# Mutating a minibinder against a bacterial Aha1-like domain

The target was a bacterial Activator of Hsp90 ATPase homologue 1/2-like C-terminal domain-containing protein.

Target sequence: MAASETTAQEFTVTRTFNAPRDAVWKAWTEREALEEWWGPKGCAIEVEQLDVSPGGIFHYSMGMPDGSKWWGIFHYVEVVKPERIVFVNSFSNESGDITRAPFSETWPKEIGNVVTFHEEGNKTRLELRGRPINVSAEEQAMFESMFGSMSQGFGGTFDQLDDYLATQK

Starting binder: SNDDDVALVFAFFLLLGDGPFNKSAEELEDYYEEMEQMLEEMEERGASEKKLEALRQLMRILAAIIEQKQQ

Co-folded model of the target and the binder:
Amino acid sequence: MAASETTAQEFTVTRTFNAPRDAVWKAWTEREALEEWWGPKGCAIEVEQLDVSPGGIFHYSMGMPDGSKWWGIFHYVEVVKPERIVFVNSFSNESGDITRAPFSETWPKEIGNVVTFHEEGNKTRLELRGRPINVSAEEQAMFESMFGSMSQGFGGTFDQLDDYLATQK
Amino acid sequence: SNDDDVALVFAFFLLLGDGPFNKSAEELEDYYEEMEQMLEEMEERGASEKKLEALRQLMRILAAIIEQKQQ
Repeated sequence: MAASETTAQEFTVTRTFNAPRDAVWKAWTEREALEEWWGPKGCAIEVEQLDVSPGGIFHYSMGMPDGSKWWGIFHYVEVVKPERIVFVNSFSNESGDITRAPFSETWPKEIGNVVTFHEEGNKTRLELRGRPINVSAEEQAMFESMFGSMSQGFGGTFDQLDDYLATQK
Repeated sequence: SNDDDVALVFAFFLLLGDGPFNKSAEELEDYYEEMEQMLEEMEERGASEKKLEALRQLMRILAAIIEQKQQ
């Protein structure tokens, strides 16, 4: 039997936050929250435009420690308050056009994300599922090769979300 | 050239999230040395100037983080 060579894998991460679901939802959907927790620590996140609704965007800059500035954008597909957000995540330019990552020709240009928020007592379990969109086999393989690194990165980002939520008691 | 892209994406993810700031300056210096070796290897393989400059930018970002932690 020939090996299945094109079974696409999706990235997944799950994290439980010590906060009610509405609080975690607000942290994902409000400008002030996103500027505090979304980017890497030590980077200044500035929201250029935020419209958390189907067809809306989250366009932001990330001031890097070396003085350079990087840009990113979400395109929202589905927003079902307070339980699910679906968006496409990309690097961008300052004008909000989707671009490839500045450091890779094979990192996927568009990564679809489904984020779900589940009440568990007075806490919230968040699940994020990521899968690249409209990609070659090479781009899919690059994405899959980085699952470990992405888990570590989201672990750090979600630690910042924990810290933020603690300040919002 | 795919090997170069893998290295660059890996280096990028090392800089994301809270990871660098949860590491000691010494640990980050070890990563910087690894990136220096990576840069030398990419030069030997004839990697494009665009890829070399991307790695140099990531190294400058890491150096800035290291400097901040030492102050």

All structures and binding effects here are model predictions, and experiments might show something different.

## Phe13 to Ile

In the Phe13 to Ile variant, predicted binding was weaker than in the starting design. Phe13, on the binder's first helix, had rested against the target's Trp107, Met146, Ser149 and Met150. Isoleucine kept only Met146 and Ser149, suggesting that this greasy hollow needed the ring's size and reach.

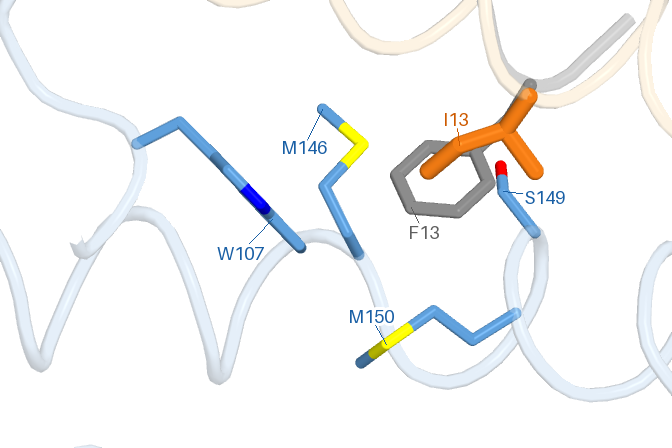
Phe13 to Ile beside target Trp107, Met146, Ser149 and Met150, with the old side chain gray, the new one orange and target residues blue. Each close-up shows one of several predicted models, with close polar atoms joined by dashes; some don't hold up in repeat predictions, and the text doesn't count them.

## Asp18 to Pro, Phe21 to Arg, Ala54 to Lys and Arg60 to Lys

Against the starting design, these mutations were predicted to make a poorer binder. On helix 2, Pro18 removed a like-charge pairing with target Asp159, and Arg21 formed a salt bridge with target Asp163. On helix 4, however, Lys54 traded target Phe103 for Pro102, and the binder's Gln57 lost its hydrogen bond to target Ser68. Lys60, like the arginine, only grazed the target.

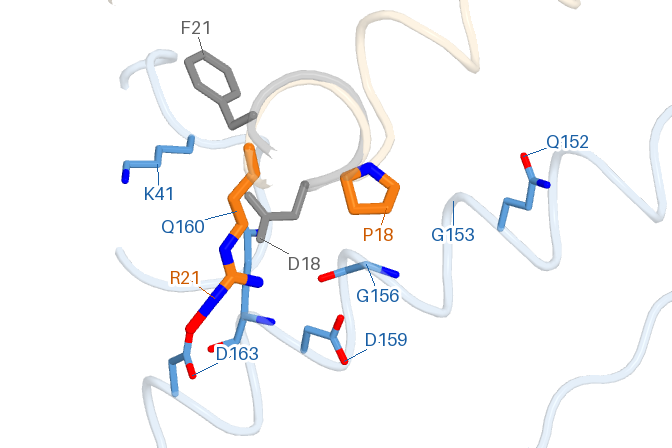
Asp18 to Pro and Phe21 to Arg near target Lys41, Gly156, Asp159 and Asp163.

## Leu15 to Phe, Leu58 to Glu and Ala64 to Val

With these mutations, predicted binding fell sharply, and the binder could not be placed reliably. Its Leu15 had made no lasting contact, Leu58 had leaned on target Trp70, and Ala64 on target Pro65 and Asp66. A charge beside the tryptophan was a plausible culprit, though it was not tested alone here.

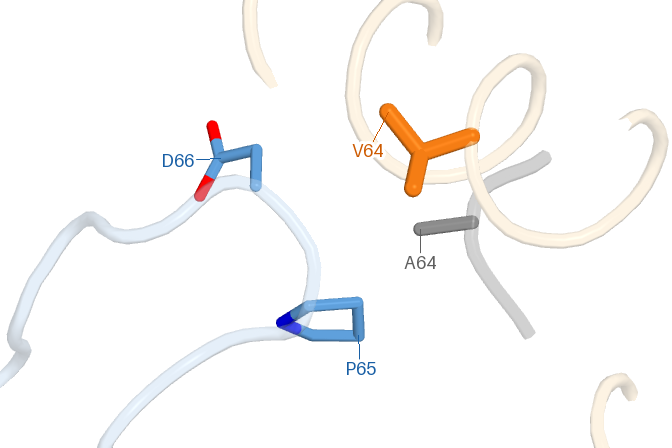
Ala64 to Val with target Pro65 and Asp66.

## Phe13 to Met, Ala54 to Asn and Leu58 to Val

In the presence of these mutations, modelled binding appeared diminished. The binder's Met13 reached target Trp107 but missed Met150, and the shorter Val58 lost target Trp70. Asn54 swapped contact with target Phe103 for a hydrogen bond to the Pro102 backbone. Thinner hydrophobic packing probably outweighed that bond.

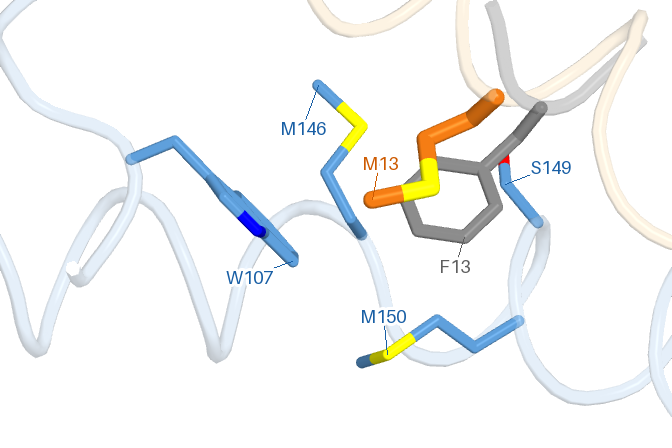
Phe13 to Met among target Trp107, Met146, Ser149 and Met150.

## Leu8 to Lys, Val9 to Gln and Asp18 to Ser

These mutations loosened the binder's predicted hold. Its Leu8 and Val9 had both touched target Phe103, with Val9 also meeting Trp107, Met142 and Met146. Gln9 found no stable partner, Lys8 moved to Met142, and the whole binder shifted. Ser18 removed the like charge near target Asp159, but polar side chains apparently suited the oily patch poorly.

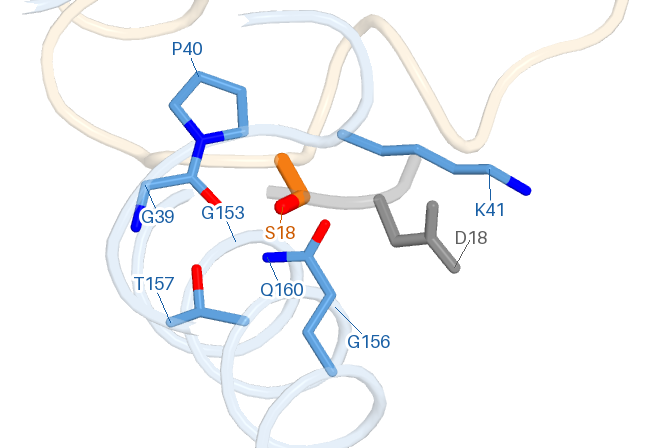
Asp18 to Ser near target Pro40, Lys41, Gly156 and Gln160.

## Leu58 to Asp

In the Leu58 to Asp variant, predicted binding was far weaker than in the starting design, and no dependable complex emerged. This lone mutation put a carboxylate where the binder's leucine had met target Trp70. Burying a charge there was probably costly, which would also fit the earlier glutamate result.

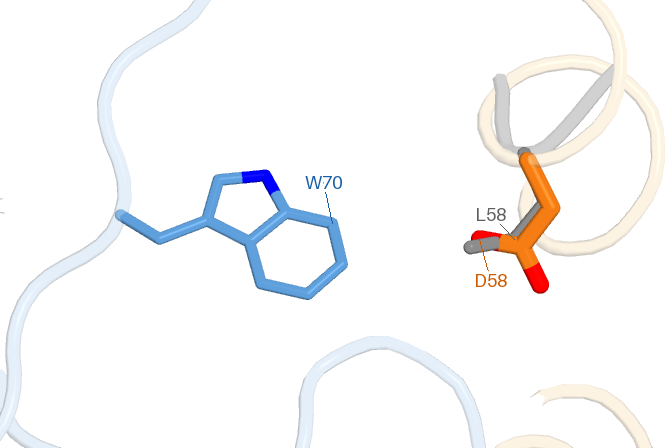
Leu58 to Asp beside target Trp70, with the variant laid onto the earlier design's pose.

## Gly19 to Glu

Against the starting design, Gly19 to Glu was predicted to make a better binder, and the variant became the current lead. The contacts did not explain why: neither residue engaged the target steadily, and the binder's Asp18 and Leu58 lost touch with target Gly156 and Trp70, respectively. Replacing a flexible glycine may have steadied helix 2.

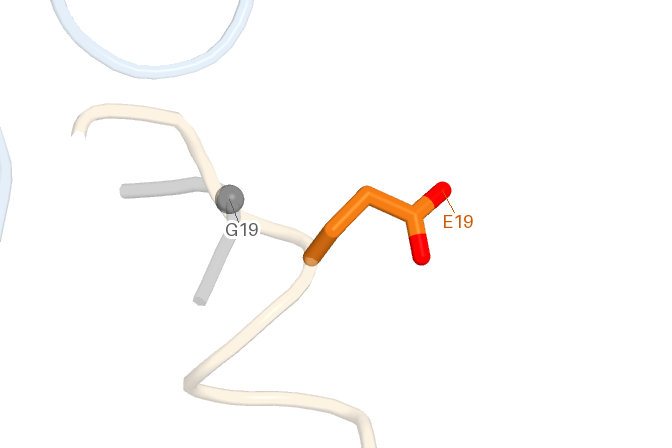
Gly19 to Glu, with no target residue close enough to draw.

## Val6 to Lys

For Val6 to Lys, predicted binding moved neither clearly up nor down, so the current lead stayed. Both side chains lay against target Met142, lysine presumably using its hydrocarbon stem to do the valine's job.

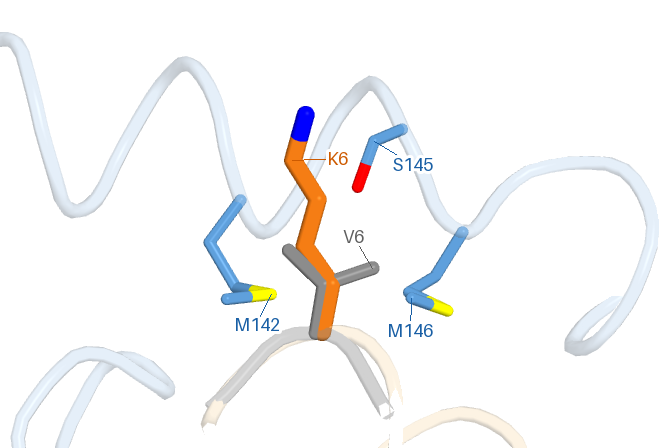
Val6 to Lys near target Met142, Ser145 and Met146.

## Val6 to Lys, Phe10 to Gly, Tyr31 to Phe and Lys51 to Arg

With these mutations, modelled binding appeared essentially unaffected, and none was kept. The binder's Lys6 again met target Met142. Phe10 had only brushed target Met146 and Ser149, so its ring probably offered little to lose. Position 31, on helix 3, remained out of contact, and Arg51's new salt bridge to target Glu105 brought no net gain.

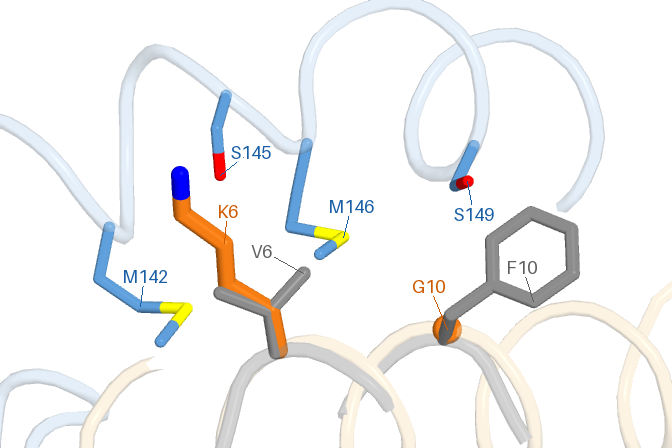
Val6 to Lys and Phe10 to Gly near target Met142, Ser145, Met146 and Ser149.

## Leu16 to Asp, Asp18 to Thr, Phe21 to Tyr and Ala64 to Met

These mutations left the predicted hold looser than the current lead's. The binder's Leu16 had nestled against target Pro40 and Met64, whereas aspartate hardly reached that surface. Thr18 and Tyr21 gained contacts around target Pro40, and the binder's new Met64 kept target Pro65 and Asp66. Losing the hydrophobic side chain at 16 seemed the likeliest cause.

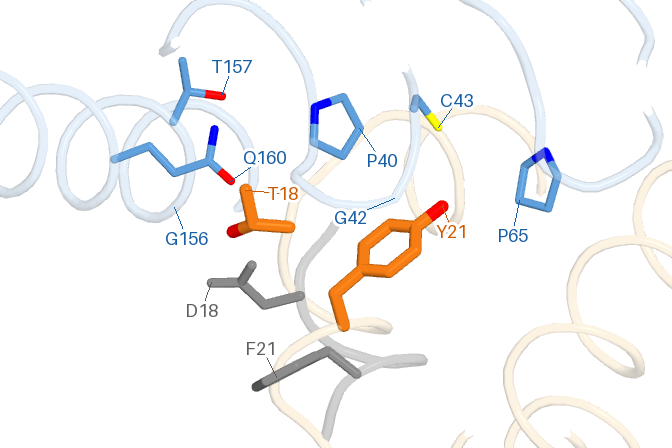
Asp18 to Thr and Phe21 to Tyr near target Pro40, Gly42, Cys43, Gly156 and Gln160.

## Phe10 to Lys, Leu16 to Met, Phe21 to Tyr and Ala54 to Gly

In this variant, predicted binding was stronger than in the current lead, and all four mutations were carried forward. The binder's Lys10 settled against target Met146, which phenylalanine had only skimmed. Met16 preserved the contacts with target Pro40 and Met64, and Tyr21 that with Lys41, while Gly54 eased away from Phe103. The binder's Asp5 also gained a hydrogen bond to target Ser104. No single mutation could be credited.

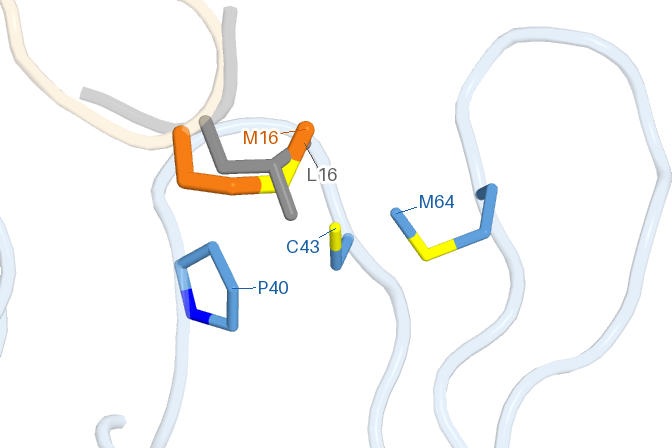
Leu16 to Met beside target Pro40, Cys43 and Met64.

## Phe12 to Tyr, Arg60 to Lys and Ala64 to Lys

Against the current lead, these mutations were predicted to make a poorer binder. Contacts offered no explanation: the binder's Tyr12 still sat among target Trp70, Phe91 and Phe103, and both lysines retained their predecessors' partners. Burying a hydroxyl in that aromatic cluster may have carried a cost.

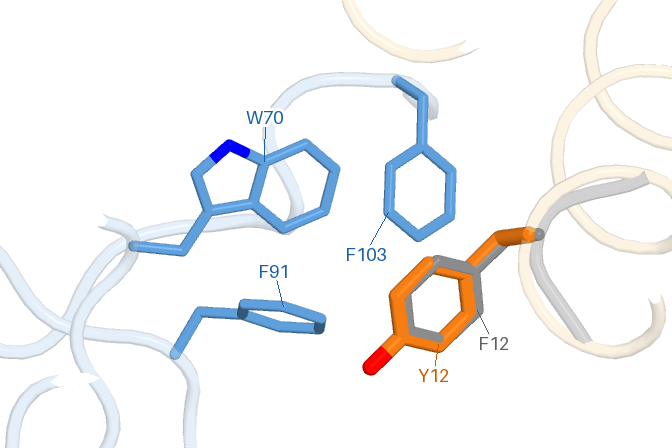
Phe12 to Tyr among target Trp70, Phe91 and Phe103.

## Phe13 to Gln, Ile61 to Val and Ala64 to Val

Predicted binding went steeply downward with these mutations. The binder's Gln13 kept only target Ser149, abandoning Trp107, Met146 and Met150. Val61 lost target Trp70, while Val64 stayed on Pro65 and Asp66. A new salt bridge from the binder's Arg60 to target Asp66 apparently could not offset the lost hydrophobic packing.

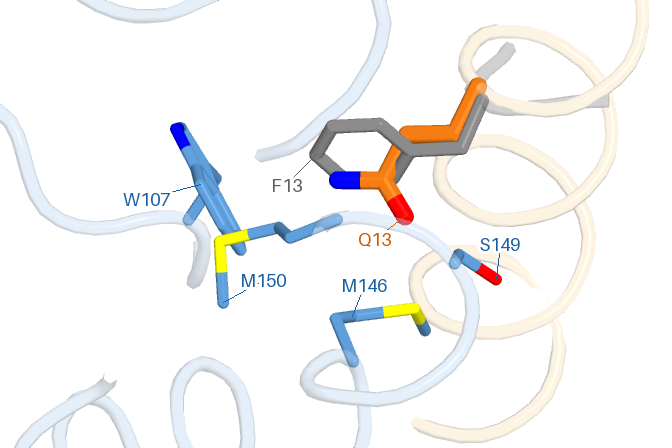
Phe13 to Gln with target Trp107, Met146, Ser149 and Met150.

## Asn2 to Lys, Gly17 to Gln and Lys50 to Asn

In the presence of these mutations, computed binding appeared diminished. The binder's Lys50 had made a salt bridge with target Glu105 and a hydrogen bond to the Ala101 backbone, and the shorter, neutral asparagine lost both. Gln17 gained contact with target Gln152 and Gly153, though the loop may have needed glycine's flexibility. Position 2 remained marginal.

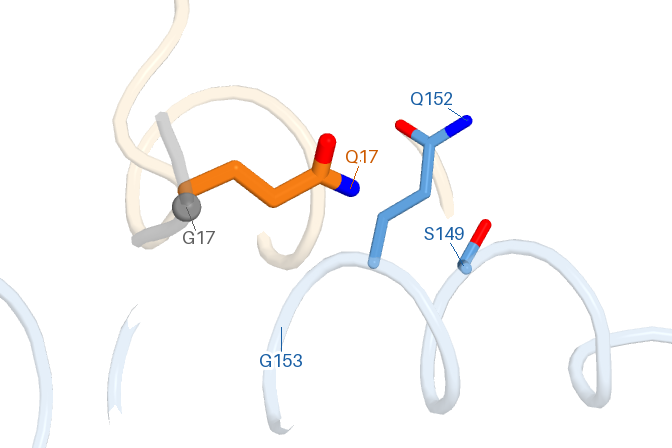
Gly17 to Gln near target Ser149, Gln152 and Gly153.

## Ala7 to Ile, Glu33 to Arg and Gln37 to Glu

These mutations left the predicted hold about as it was, and the current lead was retained. None of these binder positions engaged the target consistently before or after, which probably explained the tolerance.

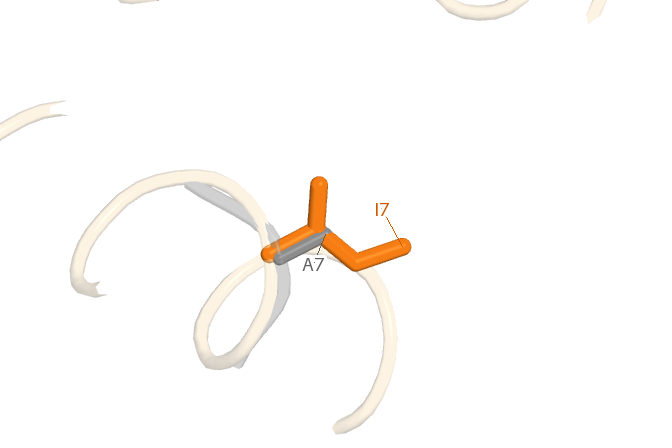
Ala7 to Ile, with no target residue near enough to show.

## Gln57 to Ile, Ala64 to Gly and Lys69 to Ala

In this variant, predicted binding was stronger than in the current lead, which it replaced. The binder's Gln57 had only skirted target Trp70 and Pro102, but isoleucine rested against both, and neighboring Leu58 gained target Phe103. Gly64 drew back from the target, and position 69 stayed clear of it. Better hydrophobic coverage was a plausible cause, though Ile57 was never tested alone. The gain came despite the binder's Asp5 losing hydrogen bonds to target Ser104 and Glu105.

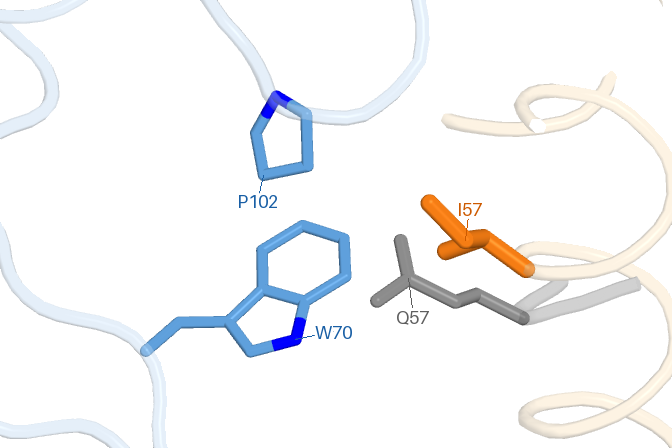
Gln57 to Ile beside target Trp70 and Pro102.

## Val9 to Ile, Phe13 to Arg, Asp18 to Tyr and Ile61 to Thr

Against the current lead, these mutations were predicted to make a far poorer binder, with no credible binding arrangement. Arginine brought a charge to the binder position facing target Trp107 and Met150, and threonine made the contact with target Met64 and Trp70 more polar. Either could have been responsible, and the effects of Ile9 and Tyr18 could not be separated.

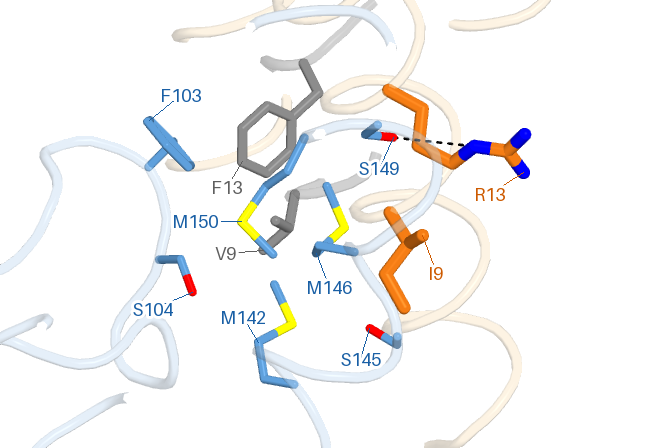
Phe13 to Arg and Val9 to Ile near target Phe103, Met142, Met146 and Met150.

## Asp5 to Ser, Leu8 to Trp and Phe13 to Glu

Predicted binding dropped sharply with these mutations, and the binder's position became uncertain. Its Asp5 had sat near the like-charged target Glu138, and Leu8 had only grazed target Phe103. Glu13 was the main suspect, since it replaced a well-packed ring with a charge, although bulky Trp8 may have contributed.

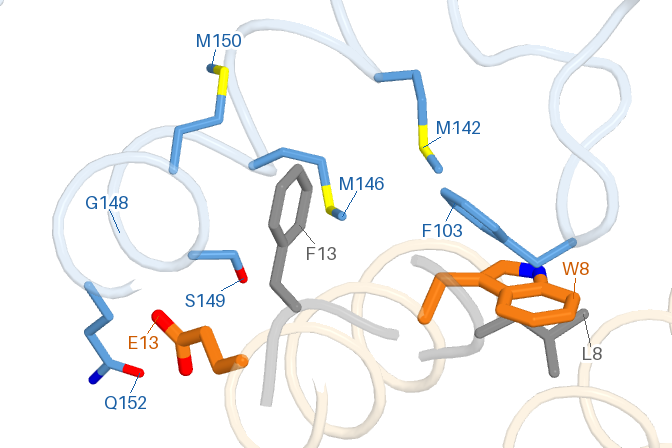
Phe13 to Glu and Leu8 to Trp near target Phe103, Met142, Met146 and Met150.

## The final design

The best design combined Phe10 to Lys, Leu16 to Met, Gly19 to Glu, Phe21 to Tyr, Ala54 to Gly, Gln57 to Ile, Ala64 to Gly and Lys69 to Ala. It was predicted to bind far better than the starting design, with a confidently modelled interface.

Final binder: SNDDDVALVKAFFLLMGDEPYNKSAEELEDYYEEMEQMLEEMEERGASEKKLEGLRILMRILAGIIEQAQQ

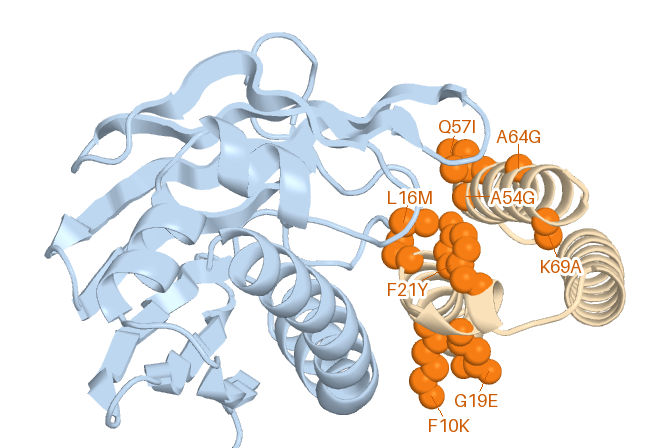
The final complex, with the target pale blue, the binder pale orange and side chains that differ from the start as orange spheres.

## What this target wants

The predictions favor a largely hydrophobic face built from helices 1 and 4. On the first, they favor phenylalanine at binder position 13 against target Trp107, Met146 and Met150, since every variant replacing it fared worse. Around it, the best design had valine at 9, phenylalanine at 12 among target Trp70, Phe91 and Phe103, and methionine at 16 against target Pro40 and Met64.

On helix 4, they favor aliphatic side chains at 57, 58 and 61, covering target Trp70, Pro102, Phe103 and Met64, with lysine at 50 reaching target Glu105. Binder positions 6 and 10 tolerated lysine, and glutamate outperformed glycine at 19.

They argue against acids at 58 and, less directly, against polar or charged residues at 9, 13, 16 and 61. Extra salt bridges at the rim did not rescue variants that gave up central hydrophobic packing.